Substitutions in a minibinder against an ELMO domain-containing protein

The target is an ELMO domain-containing protein from Mesangiospermae.

Target sequence: MKESFRRLLFKQDGDRAMWEYPFAVAGINVSFMLIQMLDLYSAKPRCLPGINFVRLLAENEEAFDVLYCIAFEMMDAQWLAMHASYMEFNEVLQVTRTQLQRELSLEDINRIHDLPAYNLLYH

Starting binder sequence: MIDIDEARIRAAKSLLRILKRQLEYIQKNDKDIDEVIEEIIKLIFMLFNILIALLNAINNPEAKAKLMEEYSELMEELAEAMDELRKAR

Computed backbone of the complex, before any changes:
Amino acid sequence: MKESFRRLLFKQDGDRAMWEYPFAVAGINVSFMLIQMLDLYSAKPRCLPGINFVRLLAENEEAFDVLYCIAFEMMDAQWLAMHASYMEFNEVLQVTRTQLQRELSLEDINRIHDLPAYNLLYH
Amino acid sequence: MIDIDEARIRAAKSLLRILKRQLEYIQKNDKDIDEVIEEIIKLIFMLFNILIALLNAINNPEAKAKLMEEYSELMEELAEAMDELRKAR
Repeated sequence: MKESFRRLLFKQDGDRAMWEYPFAVAGINVSFMLIQMLDLYSAKPRCLPGINFVRLLAENEEAFDVLYCIAFEMMDAQWLAMHASYMEFNEVLQVTRTQLQRELSLEDINRIHDLPAYNLLYH
Repeated sequence: MIDIDEARIRAAKSLLRILKRQLEYIQKNDKDIDEVIEEIIKLIFMLFNILIALLNAINNPEAKAKLMEEYSELMEELAEAMDELRKAR
């Protein structure tokens, strides 16, 4: 399962082999979570996650794609830790949101590898 | 220095790539997704609604126009995928 998240980062599009039923639904919900968390509709970022996202984009123009993969890795780890089933999907997503929001609220985040969860991509 | 308009543009580009991949996935008509296909389609429509709101917030008219064209192409791909799903029924 972890390989499918990393393949999203390295394959630009068209790779259907990495999308199983749970991960297809998760991918849509992770995208939704990131857009809501970053609040990009406002005239300027008002929250630390949005401010830090702008900093990350200055370093890496694909920062959204990287955050997407990090969120998947966080969610997979939480699924395993909770021994979750599909019925607990929303709970896993909420825990993942809280963890990522905490990391994106750190004031000294300037590059994508400054996020503690970045290490989940490289084991 | 990156302003908020450029951040919106880059996020929209990423979302378009993600949406395209998910549309290609549902076109495979995999039995593993049949039980939840209606929920997946609802989620895809929700993501399109969020994406159009993000695109409308972009101030750069050239970037907005280009990304709106890509959005429209993906909406056409969704329509084709839904027609193929109806045929499979």

All structures here are models, and the effects on binding are estimates drawn from them that have not been tested experimentally.

1. Changing the binder's R to N at position 8, R to T at 10 and K to R at 28, all in helix 1, left the mutant far behind the starting design in the prediction. It could not be placed reliably on the target. R8 had hydrogen-bonded to the backbone of target loop residues L40, Y41 and S42, and R10 to that of L57, while K28 had no stable contact. The shorter replacements probably could not span those distances.

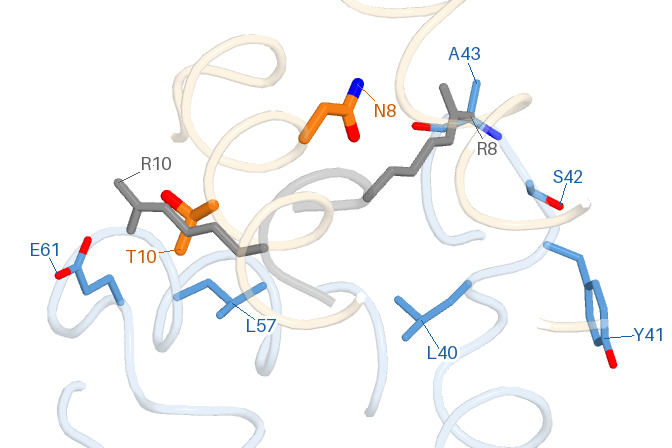
Binder R to N at position 8 and R to T at 10 are shown with target L40, Y41, S42 and L57, with old side chains gray, new ones orange and target residues blue. In every panel, a dashed line is a polar contact in that particular model; only those that persist from model to model count as bonds in the text.

2. With E to Y at position 24 and L to I at 54, predicted binding was essentially unchanged, so the starting design remained the current lead. Neither side chain at 24 engaged the target. In helix 2, I54 touched target L40 as well as Y41, but binder I50 lost its backbone hydrogen bond to Y41, perhaps offsetting the gain.

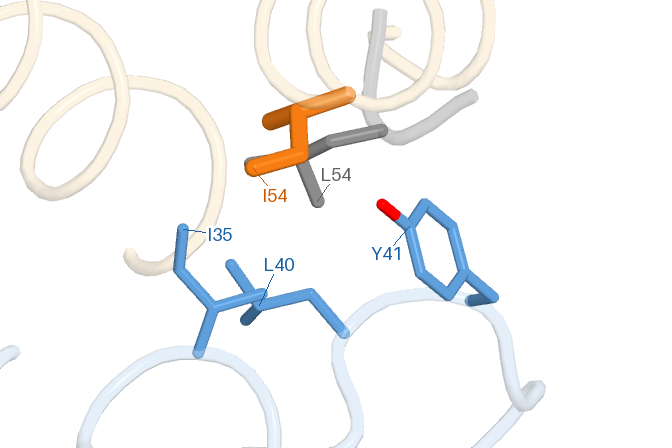
Binder L to I at position 54 is shown with target I35, L40 and Y41.

3. The pairing of E to D at position 24 with Y to V at 25 came out level in the prediction. Position 24 again made no lasting contact. Valine gave up the tyrosine's contact with target A24, while binder I44 picked up target I28, so the ring seemed dispensable here.

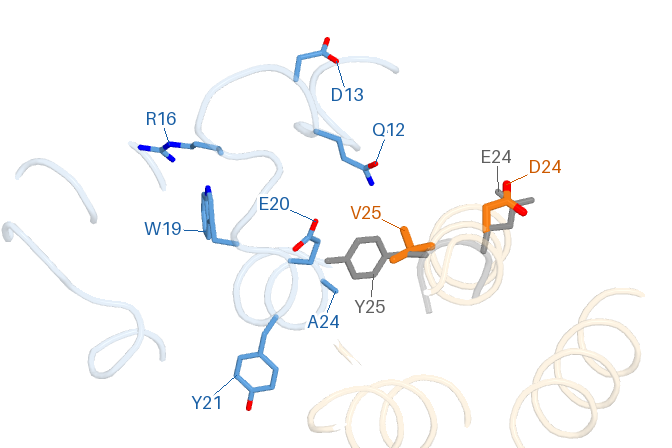
Binder E to D at position 24 and Y to V at 25 are shown with target W19, Y21 and A24.

4. A single substitution, I to V at position 4, made little difference to expected affinity. The isoleucine, early in helix 1, had rested against target P45, whereas the shorter valine only grazed L40, P45 and V54. Contacts gained elsewhere, including binder L47 with target F32, may have compensated.

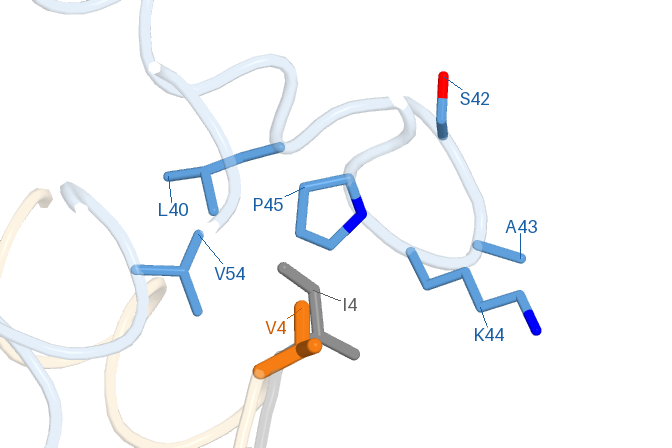
Binder I to V at position 4 is shown with target L40, P45 and V54.

5. Combining R to P at position 8, A to V at 11 and R to K at 17 gave a poorer predicted binder. K17 preserved the salt bridge to target D65, and V11 lay against L40 where alanine had met F64. P8, however, lost the hydrogen bonds to the target loop, and the neighbouring binder I4 came off P45. Proline, which also tends to disturb helices, was the likeliest cause.

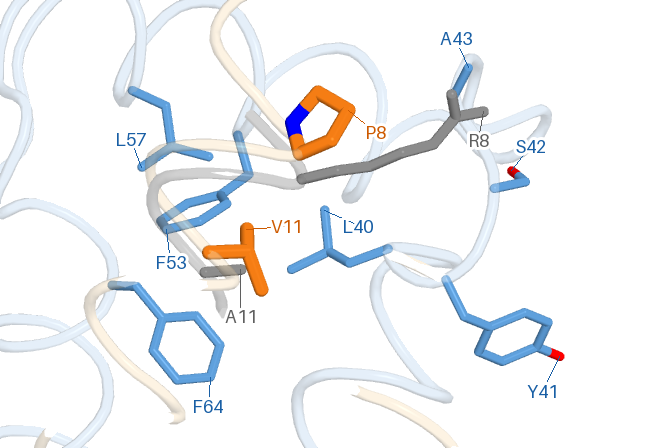
Binder R to P at position 8 and A to V at 11 are shown with target L40, Y41, S42 and F64.

6. For E to D at position 24 with K to N at 28, the prediction hardly moved. Neither helix 1 position held a contact with the target before or after, which plausibly explains the tolerance. A few new contacts elsewhere brought no clear benefit.

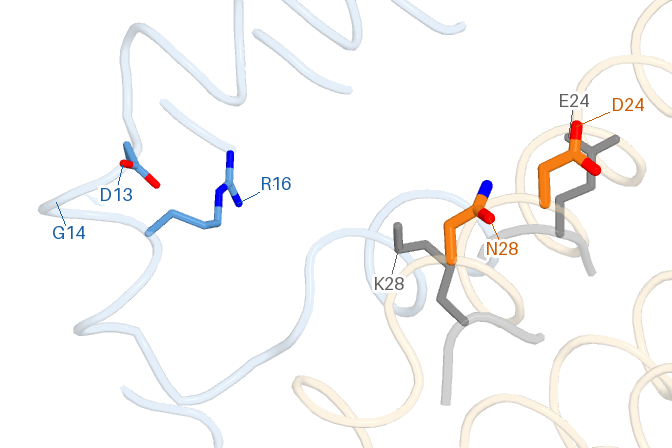
Binder E to D at position 24 and K to N at 28 are shown with target D13, G14 and R16.

7. When S to K at position 14 accompanied E to D at 24, the modelled interface deteriorated. Serine had sat against target F64 and hydrogen-bonded to D65. Lysine formed a salt bridge to D65 and reached Y68, but the binder shifted, its L15 and I18 left F64, and R10 lost its hydrogen bond to target L57. Since D24 had been tolerated in earlier mutants, the lysine's bulk was probably responsible.

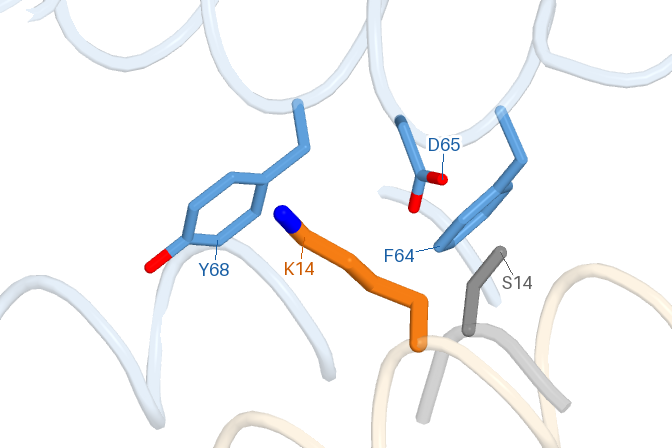
Binder S to K at position 14 is shown with target F64, D65 and Y68.

8. The mutant with L to A at position 15 and A to P at 53 neither gained nor lost appreciably in the prediction. Leucine had covered target I35 and F64, but alanine just brushed I35, and P53 in helix 2 made only glancing contact with Y41. The binder resettled, bringing its A7 onto target F53, R8 onto L40 and I18 onto G27, which may have made up for the losses.

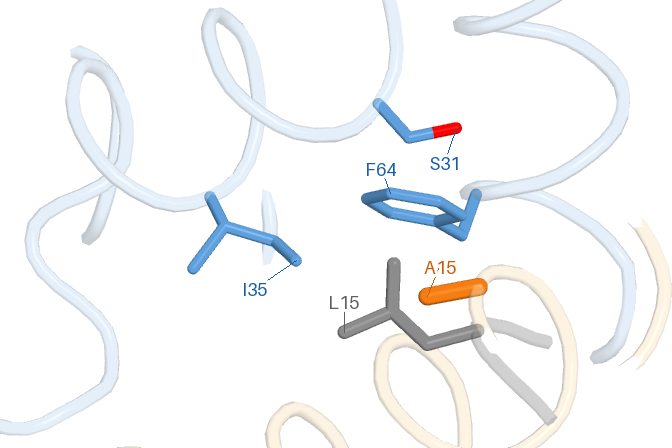
Binder L to A at position 15 is shown with target S31, I35 and F64.

9. Together, I to V at position 18, V to I at 36 and L to M at 54 were expected to reduce affinity. V18 kept target Y68 but no longer reached F64, and I36 traded Y21 for P22. M54 added L40, yet binder I50 lost its hydrogen bond to target Y41 and A53 also left that ring. Losses at either aromatic residue could have contributed.

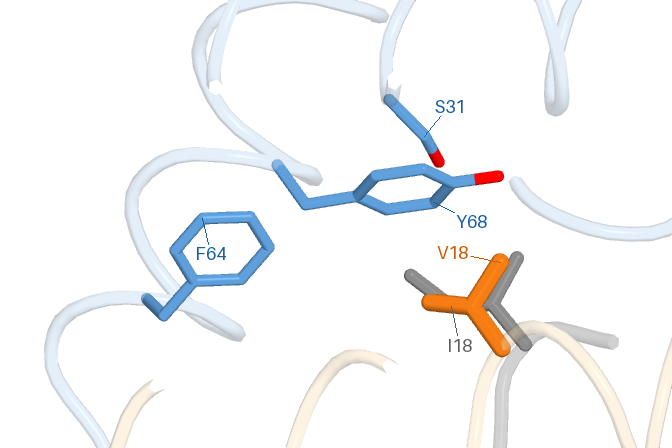
Binder I to V at position 18 is shown with target S31, F64 and Y68.

10. Introducing A to R at position 11 and S to D at 14 produced a much poorer predicted binder, with no dependable docking arrangement. Both original residues had lain against target F64. Arginine would force a long, charged side chain into hydrophobic surroundings, and aspartate would face the like charge of target D65. Either could have been disruptive.

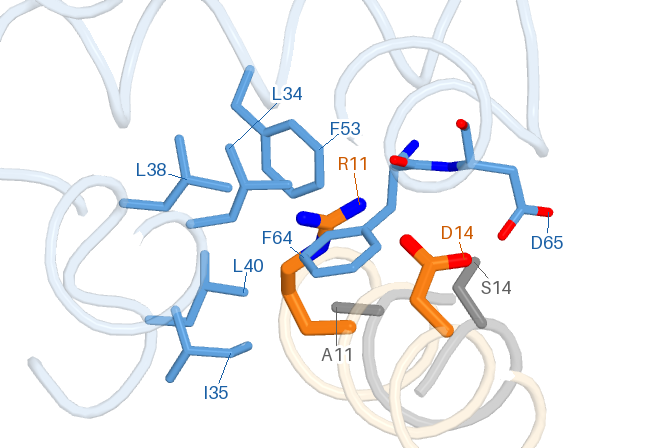
Binder A to R at position 11 and S to D at 14 are laid onto the earlier design's pose, with target I35, L40, F64 and D65.

11. With I to M at position 4 and Q to S at 22, the modelled interface improved, and this mutant became the current lead. Methionine kept target P45 and extended to L40 and K44. Serine only skimmed A24 and I28, where glutamine had leaned on I28, and binder I18 lost F64. The flexible methionine's wider coverage of the loop was a plausible source of the gain, although it was not tested alone.

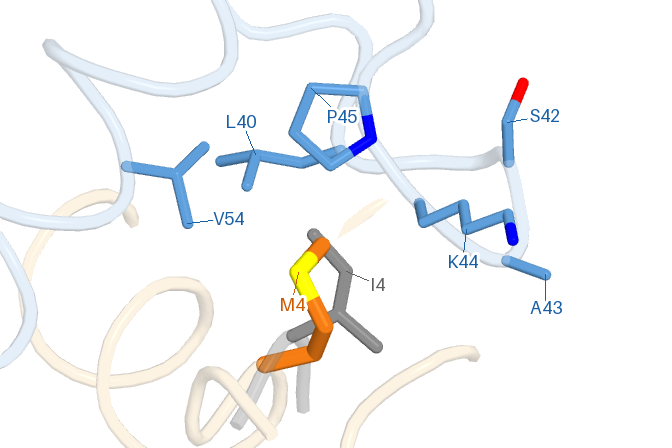
Binder I to M at position 4 is shown with target L40, K44 and P45.

12. A mutant carrying I to N at position 2, R to K at 10 and L to Q at 47 came out behind the current lead in the prediction. N2, in the binder's N-terminal loop, lost the hydrophobic contact with target V54. K10 exchanged backbone hydrogen bonds to target L57 and A58 for a salt bridge to E61, while Q47 stayed against I28 and hydrogen-bonded to S31. The new polar interactions apparently did not repay what was lost.

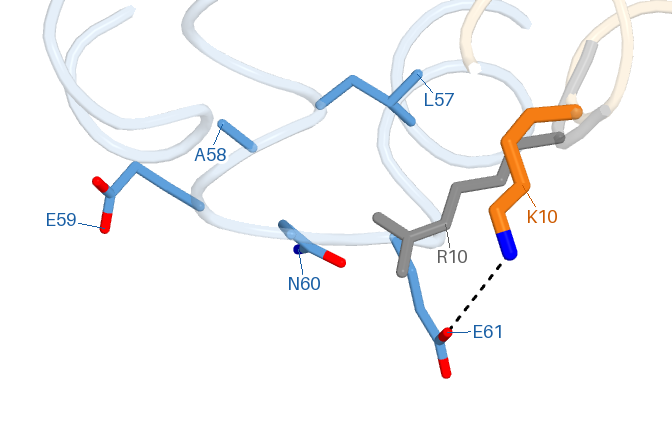
Binder R to K at position 10 is shown with target L57, A58 and E61.

13. On its own, A to M at position 57 was expected to enhance affinity, and it was carried forward. The alanine in helix 2 had made no consistent contact, whereas methionine reached target Y41. Its long, sulfur-containing side chain suits an aromatic neighbour and probably extended the buried surface. Binder I18 also regained target F64, although R21 lost F10.

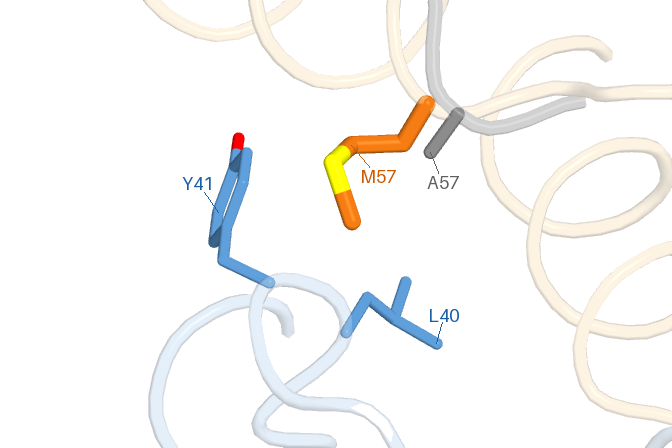
Binder A to M at position 57 is shown with target L40 and Y41.

14. Adding A to V at position 11 and E to Q at 39 gave a better predicted binder, which took over as the current lead. Alanine had been only loosely in touch with target L38, L40 and F64, while valine nestled against L40, F53 and F64. Position 39 remained at the fringe of Y21 and V25. Better filling of the hydrophobic patch seemed the likelier explanation, suggesting that the companion substitutions had held valine back in mutant 5.

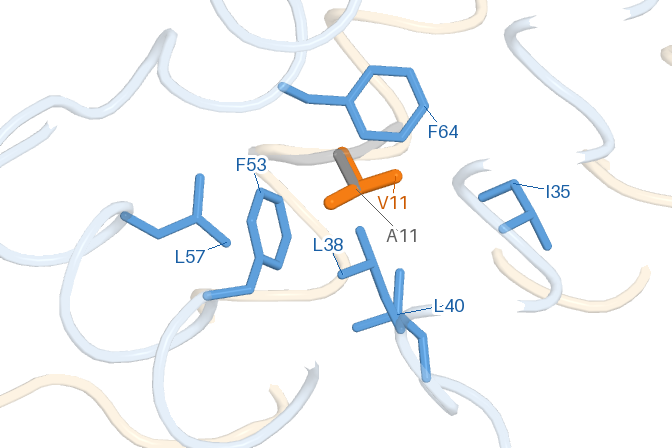
Binder A to V at position 11 is shown with target L38, L40, F53 and F64.

15. Substituting R to F at position 10 left expected affinity about where it was, and the current lead stood. The ring lay against target L57 and E61, as arginine had, but could not hydrogen-bond to the L57 backbone. That bond was evidently dispensable when a large side chain still covered the site.

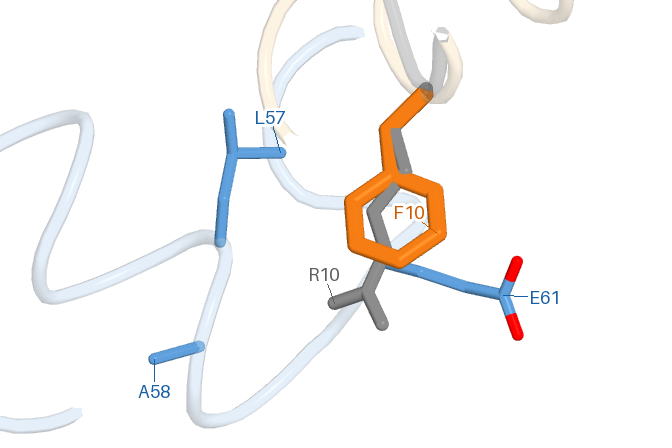
Binder R to F at position 10 is shown with target L57, A58 and E61.

16. After S to K at position 14 and M to W at 46, the modelled interface deteriorated sharply. Lysine again formed a salt bridge to target D65, and again binder L15 and I18 lost F64 and R10 lost its hydrogen bond. The repeat supported crowding at position 14. W46 met target F32 as methionine had, so any further cost of its bulk was not apparent from the contacts.

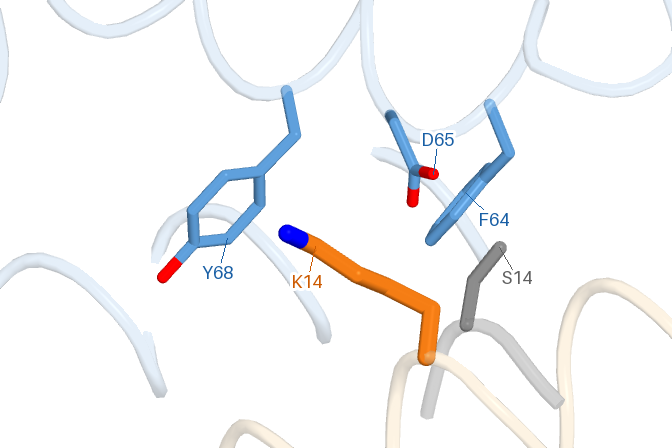
Binder S to K at position 14 is shown with target F64, D65 and Y68.

17. The combination of I to A at position 18 and Q to V at 39 fell behind in the prediction. Alanine lost both target F64 and Y68 and merely grazed S31, while valine gave up an already marginal contact with Y21 and V25. As in mutant 9, shortening position 18 probably left the aromatic patch less well covered.

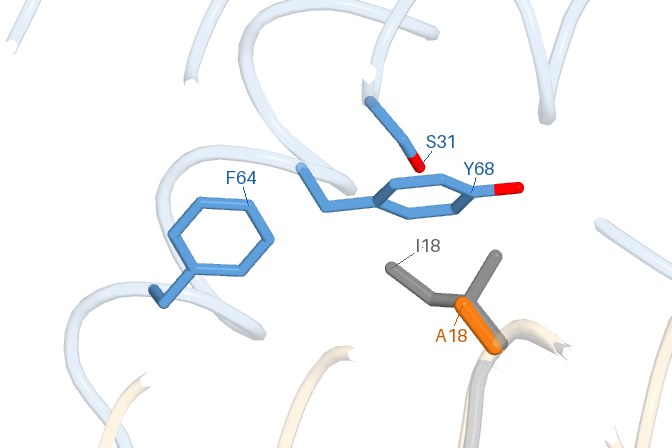
Binder I to A at position 18 is shown with target S31, F64 and Y68.

18. With M to G at position 46, L to V at 54 and A to T at 81, the mutant came out ahead in the prediction and became the current lead. G46 gave up target F32, binder V54 met L40 instead of Y41, and position 81 in helix 3 stayed clear of the target. The binder moved, bringing its M4 onto target A43 and V54 and its R8 onto L40, while V11 lost F53 and L15 lost I35. Smaller side chains on helix 2 may have allowed this reseating, but no substitution could be credited individually.

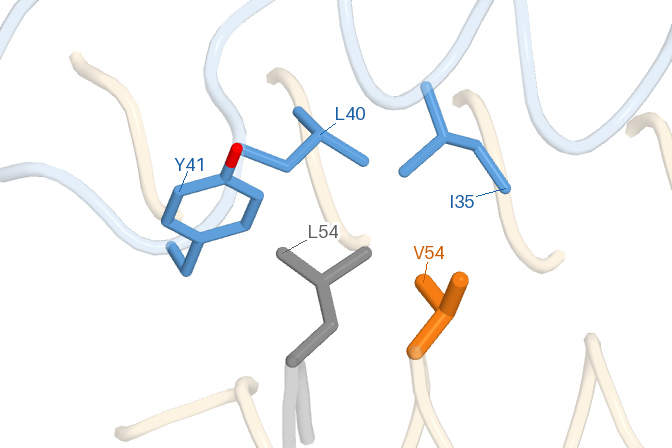
Binder L to V at position 54 is shown with target I35, L40 and Y41.

Mutant 18 was the best design overall, a far better predicted binder than the start, with a confidently modelled interface. It carried M4, V11, S22, Q39, G46, V54, M57 and T81.

Final binder sequence: MIDMDEARIRVAKSLLRILKRSLEYIQKNDKDIDEVIEQIIKLIFGLFNILIAVLNMINNPEAKAKLMEEYSELMEELAETMDELRKAR

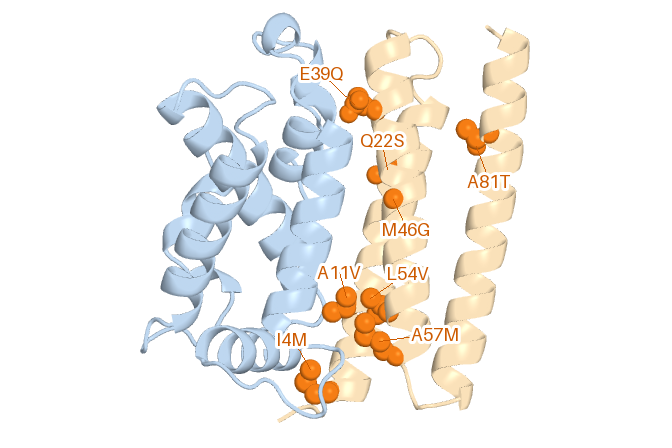
The final complex is shown with the target pale blue, the binder pale orange and the side chains that differ from the start as orange spheres.

For this target, the predictions favored hydrophobic coverage of the loop from L40 to P45, supplied by binder M4, V54 and M57, with R8 hydrogen-bonding to the loop backbone. Around target F64 and Y68, they favored a compact hydrophobic residue at binder position 11 and a full-sized one at 18. Target D65 was served by a small hydrogen-bonding serine at 14 and a positive charge at 17. Binder I2 covered target V54, L57 and A58, and position 10 accepted arginine or phenylalanine. In the final model, helix 2 also met target F23 and A24 through backbone hydrogen bonds from Q39 and nonpolar contact from L43.

The predictions argued against replacing R8, placing charged residues at 11 or 14, shortening I18 and making positions 2 and 47 polar together, although all of this came from mutants with several substitutions. Binder positions 24 and 28 appeared tolerant. A new salt bridge was a poor guide to the predicted outcome when it came at the expense of neighbouring hydrophobic contacts.